# Mutating a minibinder against a plasmid killer protein

The target is the plasmid maintenance system killer protein from Bacillota.

Target sequence: MDIIYKDAKTEKLCTNLKEATKKLNKDIAIKLMATINFIQSSSNLKDIISYPPYHFHNLSGKREGEFAIDIGGRKSGYRLILEPLDKNGERFKPCDIDKVTNSVKIILIVEVSNHYE

Starting binder sequence: QSLLEAFLYEAYPPKFPDREERIKPNKKLKRAFEEIAKAKGKSPEEVLEEFLSLPVKTQREIRKKALQ

Predicted starting complex, target first:
Amino acid sequence: MDIIYKDAKTEKLCTNLKEATKKLNKDIAIKLMATINFIQSSSNLKDIISYPPYHFHNLSGKREGEFAIDIGGRKSGYRLILEPLDKNGERFKPCDIDKVTNSVKIILIVEVSNHYE
Amino acid sequence: QSLLEAFLYEAYPPKFPDREERIKPNKKLKRAFEEIAKAKGKSPEEVLEEFLSLPVKTQREIRKKALQ
């Protein structure tokens, strides 16, 4: 799949092991790099949704339309916030995402969050 | 479990439904990192950390060659 990043800070965090180690810790940094590699090597969004340890789910409230997956398991407290995009770079409706999972090939990484939002 | 094995288990999990697509890359990449480590007199963990510090484009090229 193709990955794009919301901003340069997020890109550096997700692609640079030294930066991720500094901002997080080494254990989480390695798992973040592995998660990015999993996404890059995936054929489409179905691979991500179908992987139970990620606990792929829609966020609610003001973040509706954004999704989260767990980095390093639920107890780590770290999540990757992402948006599936169509070929034109536009968001899907949350209710439609299950219908198009095999066709989603672009992921926007919004942030790495250590939070329970 | 070593750091390399932990990374590969998360990136290329052997229990994922498309296991052949993940099992082959896991084994090939493990062998490639171990061979590089042996050739350079480094640990596989040092090789992994160096790999993950490269530009993403370079990581993709190395991964592609290792999986050929």

All structures and effects on binding described here are computed predictions, not laboratory measurements.

## Histidine in place of Phe7

Does histidine in place of Phe7 make a stronger binder, a weaker binder, or no change?

Prediction: A weaker binder than the reference, meaning the best design so far, here the starting one. In the binder's first helix, Phe7 rests against target Ile30, Met33, Ala34 and Asn37. With histidine, the binder has no reliable placement on the target. The smaller, more polar ring probably suits this largely nonpolar patch less well.

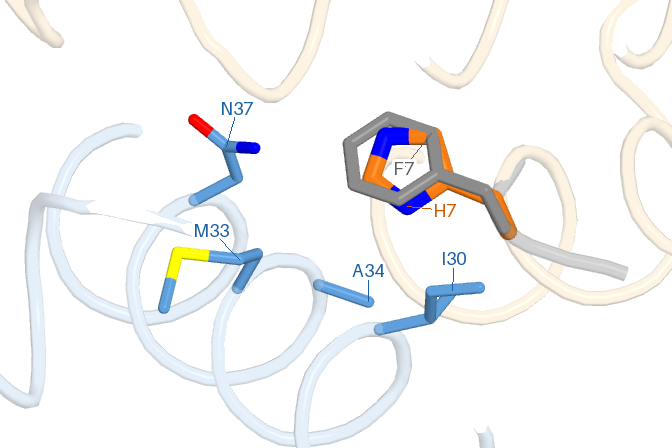
Histidine (orange) in place of binder Phe7 (gray), with target Ile30, Met33, Ala34 and Asn37 in blue. Throughout, dashed lines are the polar contacts of just the one model drawn; the text counts only contacts that most of the models share.

## Tyrosine in place of Leu3, valine in place of Tyr12, alanine in place of Phe16, leucine in place of Pro44

How would you describe the joint impact of these mutations on binding?

Prediction: Strongly negative, most likely. In the reference, Leu3 meets target Ile30, while loop residues Tyr12 and Phe16 cover target Phe38, Ser41, Asp47, Ser50 and Tyr51. Binder Pro44 has no lasting contact. Removing two aromatic rings from the loop may cost buried surface, but the mutant's pose is uncertain and no single mutation can be blamed.

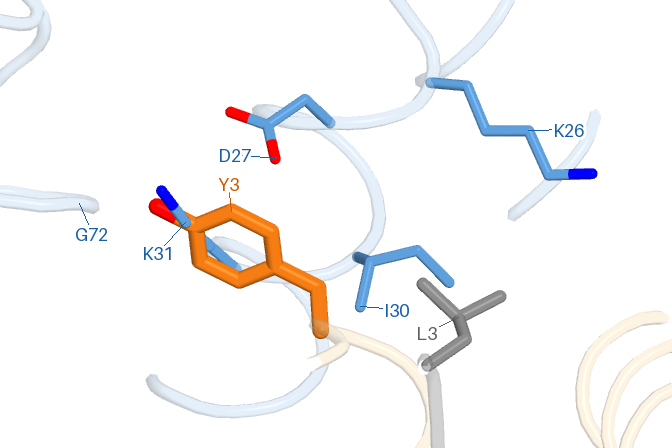
Tyrosine in place of binder Leu3, overlaid on the reference pose near target Lys26, Asp27, Ile30 and Lys31.

## Arginine in place of Glu49

Does arginine in place of Glu49 leave binding better or worse than in the reference?

Prediction: Worse. Glu49, in the binder's third helix, lies against target Leu17 and forms a salt bridge with target Lys26. The mutant finds no dependable pose, plausibly because reversing the charge turns attraction to that lysine into repulsion.

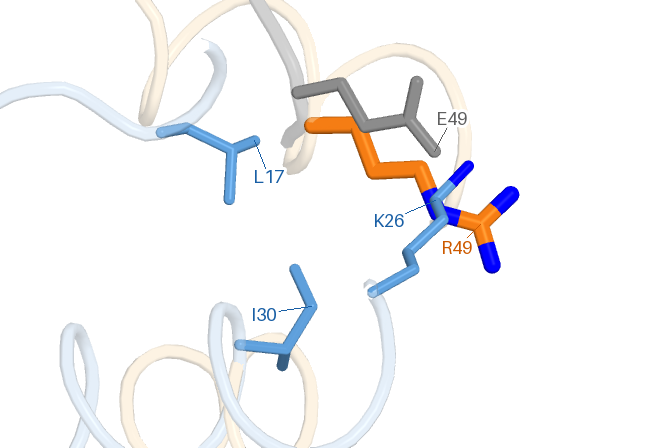
Arginine in place of binder Glu49, overlaid on the reference pose near target Leu17, Lys26 and Ile30.

## Leucine in place of Arg63

Give a verdict on leucine in place of Arg63: tighter, looser, or the same binding?

Prediction: Tighter. Arg63, in the binder's fourth helix, hydrogen-bonds to target Asn37, which leucine only grazes. The contacts do not explain the gain, though leucine may avoid the cost of holding a long, charged side chain at the interface. This mutant becomes the reference.

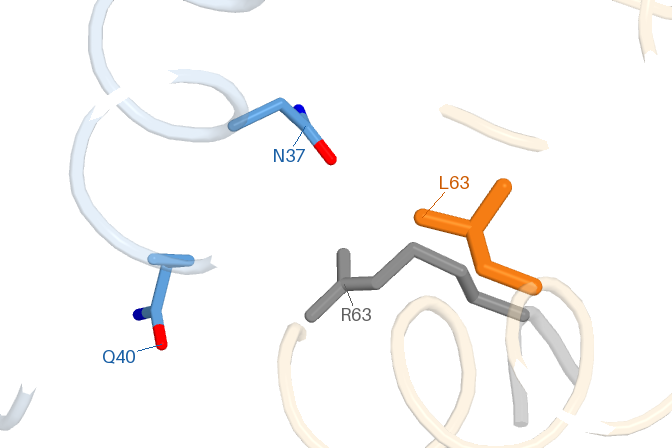
Leucine in place of binder Arg63, beside target Asn37 and Gln40.

## Leucine in place of Glu10, glutamate in place of Ala11 and Arg22, glutamine in place of Leu52

How should this mutant rank against the reference in binding the target?

Prediction: Far below the reference. Binder Glu10 and Ala11 originally touch target Ala34, and binder Leu52 meets target Leu17 and Met33. Binder Arg22 lies on target Phe38, hydrogen-bonds to Ser42 and pairs with Asp47. The mutant cannot be placed reliably. Repulsion from target Asp47 and polar groups at nonpolar contacts could both contribute.

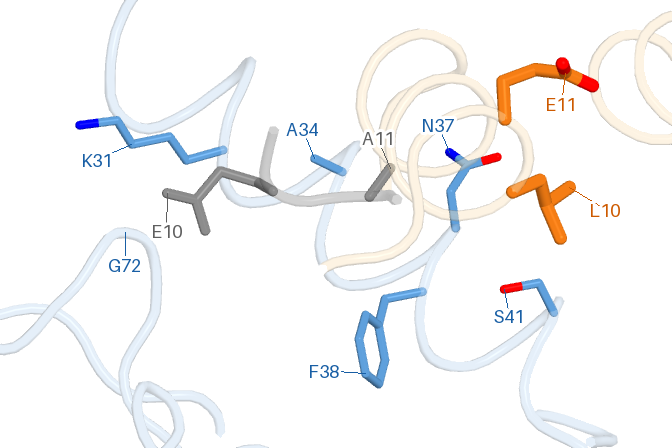
Leucine in place of binder Glu10 and glutamate in place of Ala11, overlaid on the reference pose near target Lys31, Ala34, Asn37 and Phe38.

## Valine in place of Arg60

Which bin fits valine in place of Arg60: stronger binder, weaker binder, or no change?

Prediction: Stronger binder. Arg60, in the fourth helix, only brushes target Gln40, whereas valine settles against both Gln40 and Ser41. Binder Val56 also gains contact with target Ile36, and binder Lys57 with target Gln40, although binder Leu52 leaves target Leu17. A compact side chain seems to let this helix sit closer. Val60 joins Leu63 in the reference.

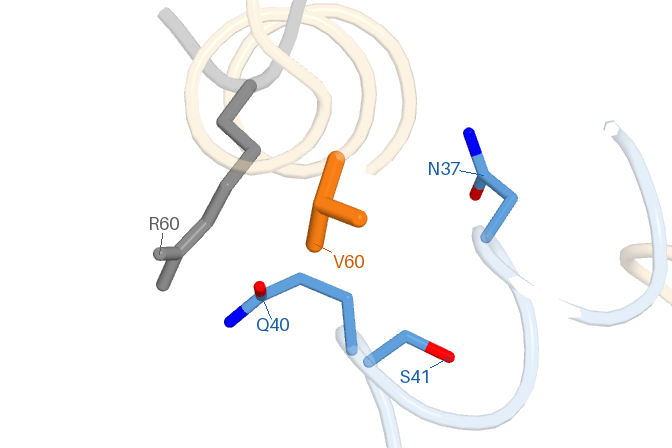
Valine in place of binder Arg60, beside target Asn37, Gln40 and Ser41.

## Aspartate in place of Glu10, phenylalanine in place of Leu52, serine in place of Val56, histidine in place of Val60

What impact do these mutations together have on binding?

Prediction: A large negative one, most likely. In the reference, Glu10 touches target Lys31 and Leu52 touches target Met33, while the two valines span target Ile36, Asn37, Gln40 and Ser41. No trustworthy pose emerges for the mutant. Making both valine positions polar may undo the fourth helix's packing, though the four effects cannot be separated.

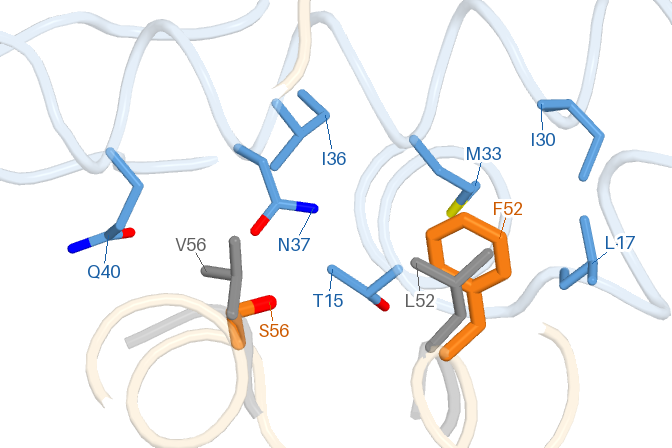
Phenylalanine in place of binder Leu52 and serine in place of Val56, with target Leu17, Met33, Ile36 and Gln40.

## Serine in place of Leu52

Does the binder hold the target better or worse with serine in place of Leu52?

Prediction: Much worse. Leu52 reaches from the third helix to target Met33, and this mutation alone leaves the binder without a clear docking position. Serine is probably too short and polar to cover the methionine, and it also favors a helix less than leucine does.

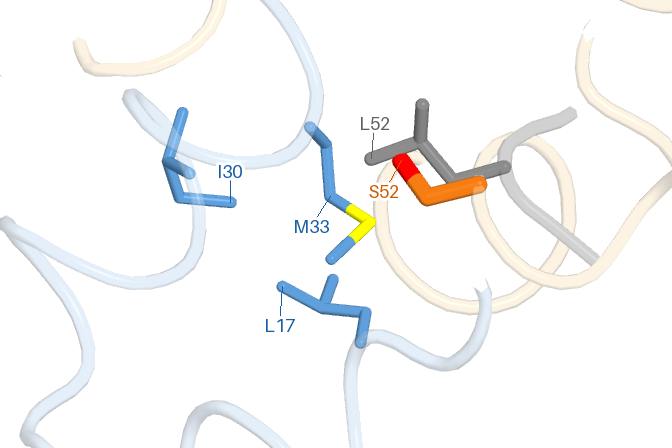
Serine in place of binder Leu52, with target Leu17, Ile30 and Met33.

## Tyrosine in place of Phe7, tryptophan in place of Glu49, glutamine in place of Leu52, glutamate in place of Val56

What is the verdict on this combination: tighter, looser, or the same binding?

Prediction: Much looser. In the reference, Phe7 and Leu52 share target Met33, Val56 touches target Ile36, Asn37 and Gln40, and Glu49 pairs with target Lys26. The mutant's placement is unresolved. It removes the salt bridge's acid and makes three hydrophobic side chains more polar, any of which might hurt.

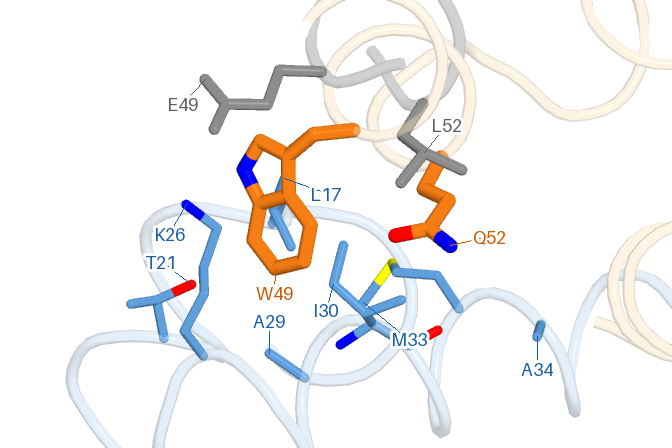
Tryptophan in place of binder Glu49 and glutamine in place of Leu52, overlaid on the reference pose near target Leu17, Lys26, Ile30 and Met33.

## Isoleucine in place of Phe7, glutamine in place of Glu49, tyrosine in place of Phe51, glycine in place of Leu63

Where does this mutant rank against the reference in binding?

Prediction: Far below it. The binder gives up the ring that covers target Met33, Ala34 and Asn37 and the charge facing target Lys26, and its pose becomes uncertain. Binder Phe51 has no steady target contact and Leu63 only skims target Asn37, but their replacements could disturb the fold, particularly glycine within a helix.

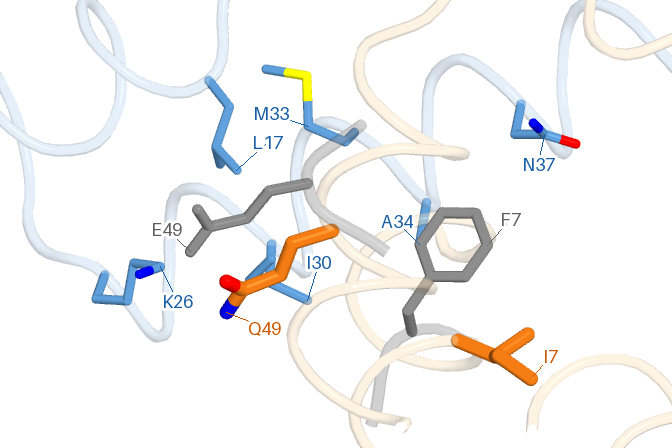
Isoleucine in place of binder Phe7 and glutamine in place of Glu49, overlaid on the reference pose near target Leu17, Lys26, Met33 and Ala34.

## Glycine in place of Glu10

Sort glycine in place of Glu10 into a bin: stronger binder, weaker binder, or no change?

Prediction: Stronger binder. Glu10, in the first helix, leans on target Lys31, while glycine makes only faint contact with target Ala34, Phe38 and Tyr54. Removing the side chain may let the helix fit more comfortably, though such light contacts do not establish why. Gly10 is carried forward.

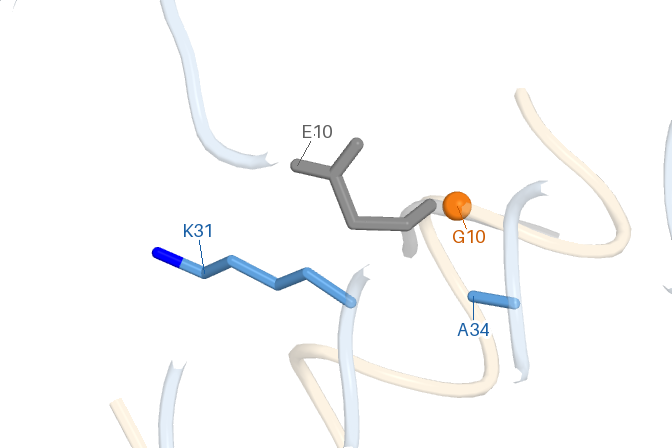
Glycine in place of binder Glu10, with target Lys31 and Ala34.

## Tyrosine in place of Gln59

How would you describe the impact of tyrosine in place of Gln59 on binding?

Prediction: Strongly negative, most likely. Gln59, in the fourth helix, hydrogen-bonds to target Asn37, and tyrosine keeps the contact without the bond. The binder gains contacts with target Thr15 and Leu17 but loses others with Gln40, Ser41 and Tyr51. The bulky ring appears to shift the binder as well as breaking a well-matched pair of amides.

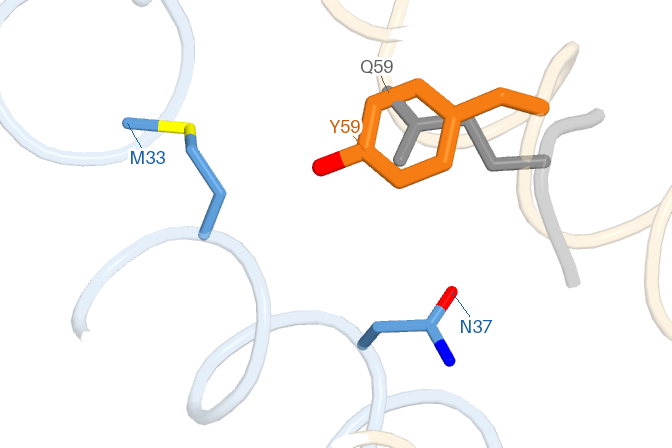
Tyrosine in place of binder Gln59, with target Met33 and Asn37.

## Serine in place of Val56

Does serine in place of Val56, on its own, leave binding better or worse?

Prediction: Much worse. Val56 sits against target Ile36 and Gln40, whereas serine merely grazes target Thr15. Elsewhere, binder Ala11 gains a backbone hydrogen bond to target Phe38, but binder Leu3, Ala11 and Pro13 lose target Ile30, Asn37 and Tyr51, respectively. Valine's nonpolar branch probably anchors the fourth helix and so helps orient the whole binder.

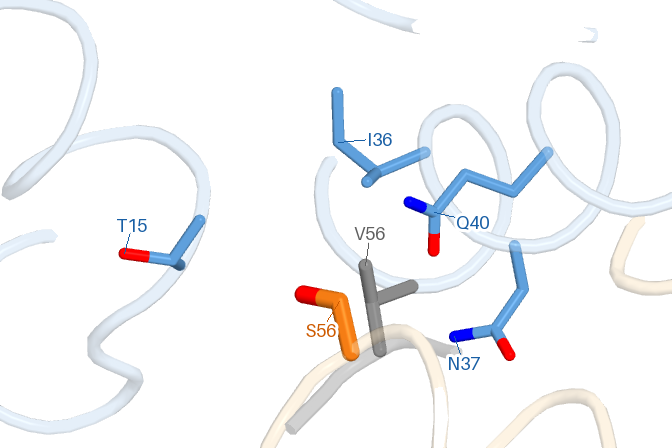
Serine in place of binder Val56, with target Thr15, Ile36, Asn37 and Gln40.

## Alanine in place of Leu67

Give a verdict on alanine in place of Leu67: tighter, looser, or the same?

Prediction: Tighter. This position lies near the end of the binder's fourth helix, and neither side chain makes lasting contact with the target, so the contacts offer no explanation. Ala67 enters the reference.

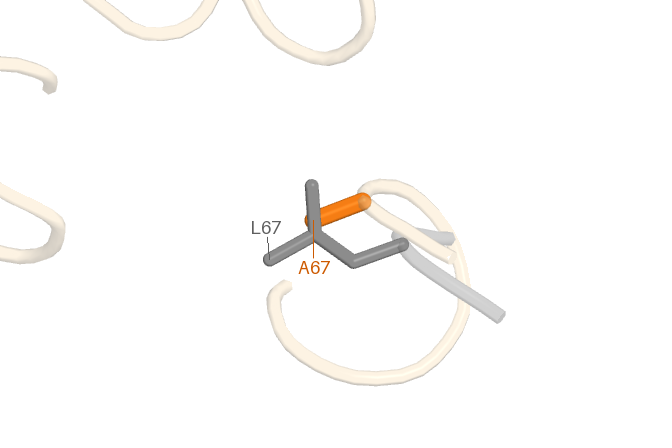
Alanine in place of binder Leu67, with no target residue near enough to draw.

## Aspartate in place of Tyr9, alanine in place of Gly10, phenylalanine in place of Leu52 and Lys57

How should this mutant's binding be ranked against the reference?

Prediction: Below the reference. Binder Phe52 keeps leucine's contacts with target Leu17 and Met33, and Ala10 meets target Lys31. However, Asp9 loses a light touch on target Tyr51, and Phe57 scarcely reaches target Gln40. Among other shifts, the salt bridge from binder Glu49 to target Lys26 disappears. These losses may outweigh the new contacts, but no one mutation is singled out.

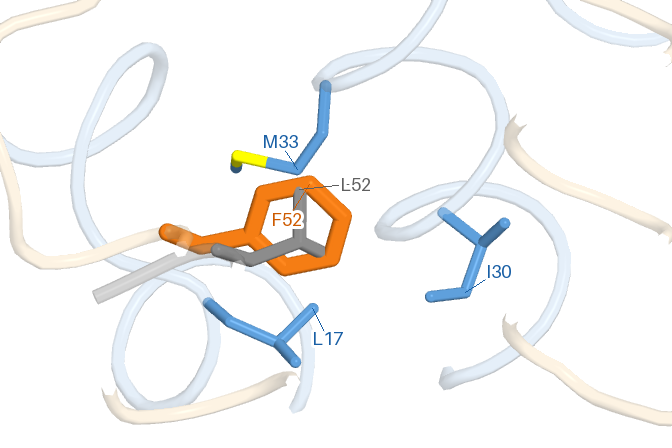
Phenylalanine in place of binder Leu52, with target Leu17, Ile30 and Met33.

## Methionine in place of Ala6

Does methionine in place of Ala6 belong under stronger binder, weaker binder, or no change?

Prediction: No change, or about none. Ala6, in the first helix, lightly touches target Lys31 and Ala34, while methionine lies along target Asp27 and Lys31. Nonpolar contact with two charged residues may offer little benefit. The reference keeps alanine.

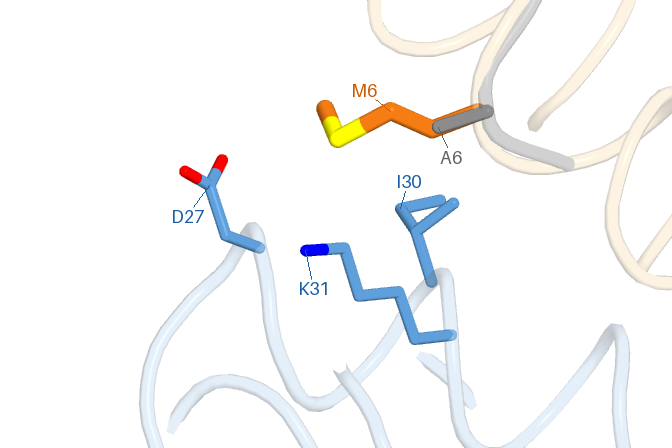
Methionine in place of binder Ala6, with target Asp27, Ile30 and Lys31.

## Aspartate in place of Pro17

What is the impact of aspartate in place of Pro17 on binding?

Prediction: Negative, most likely. Neither residue holds a steady target contact here, so the contacts leave the loss unexplained. Proline may stiffen this binder loop in a useful shape, or the added charge may be unfavorable.

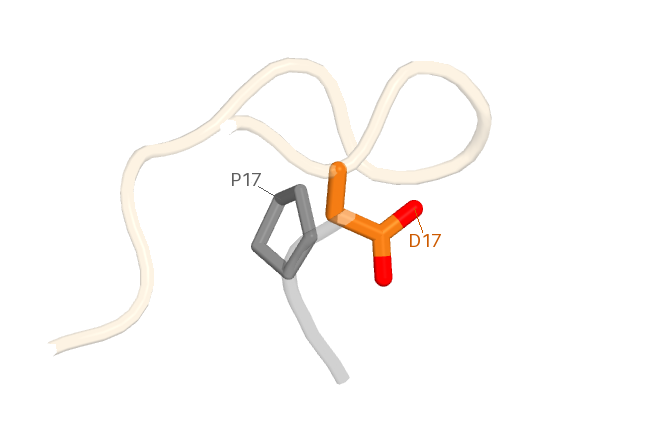
Aspartate in place of binder Pro17, with no target residue close enough to show.

## Methionine in place of Ala6 and Asn26, valine in place of Tyr12, alanine in place of Pro25

Do these mutations leave the binder holding the target better or worse than the reference?

Prediction: Better. Binder Met6 now reaches target Ile30 as well as Asp27 and Lys31. Binder Val12 brushes target Phe38, where tyrosine has no steady contact, and positions 25 and 26 in the second helix stay off the interface. Binder Pro14 gains target Phe38, Ser41 and Ser42, while Pro13 leaves target Phe38 and Tyr51. Since Met6 alone changes little, the gain seems to need at least one companion mutation. All four are kept.

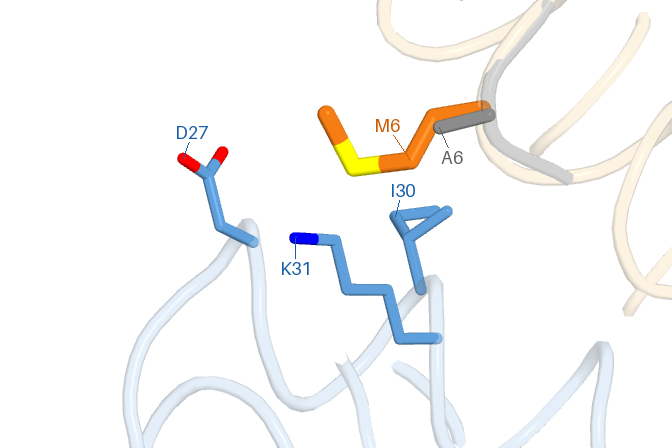
Methionine in place of binder Ala6 in the combined mutant, with target Asp27, Ile30 and Lys31.

## The resulting design

This last mutant is the best overall, with a confidently modelled interface and far better predicted binding than the start. It carries Met6, Gly10, Val12, Ala25, Met26, Val60, Leu63 and Ala67.

Final binder sequence: QSLLEMFLYGAVPPKFPDREERIKAMKKLKRAFEEIAKAKGKSPEEVLEEFLSLPVKTQVEILKKAAQ

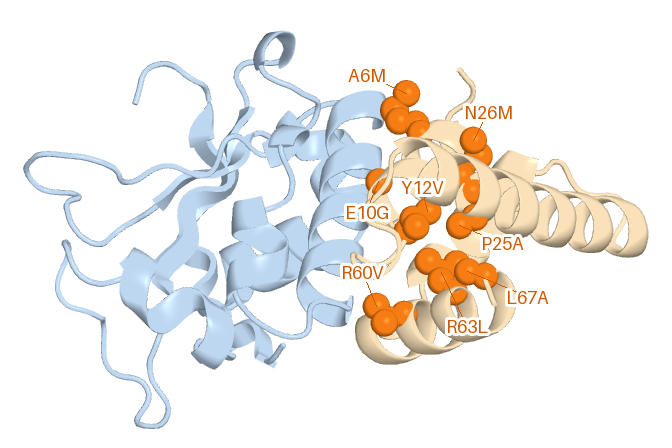
The final complex, with the target pale blue, the binder pale orange and side chains that differ from the start as orange spheres.

## What this target wants from a binder

The predictions favor hydrophobic cover for the target's nonpolar patch: an aromatic Phe7 over target Met33 and Ala34, Leu52 against target Leu17 and Met33, and Val56 on target Ile36. They also favor two polar partners, an acidic Glu49 for target Lys26 and the amide of Gln59 for target Asn37.

Around these, the predictions prefer smaller, uncharged residues to the original charged ones at binder positions 10, 60 and 63, with Val60 fitting against target Asn37, Gln40 and Ser41. In the final model, binder Ala11 sits on target Ala34, and binder Pro14 and Arg22 cover target Phe38, although none of the three is tested alone.

The changes to avoid, by these predictions, are histidine at binder position 7, serine at 52 or 56, arginine facing target Lys26, tyrosine at 59 and aspartate in place of the loop's Pro17.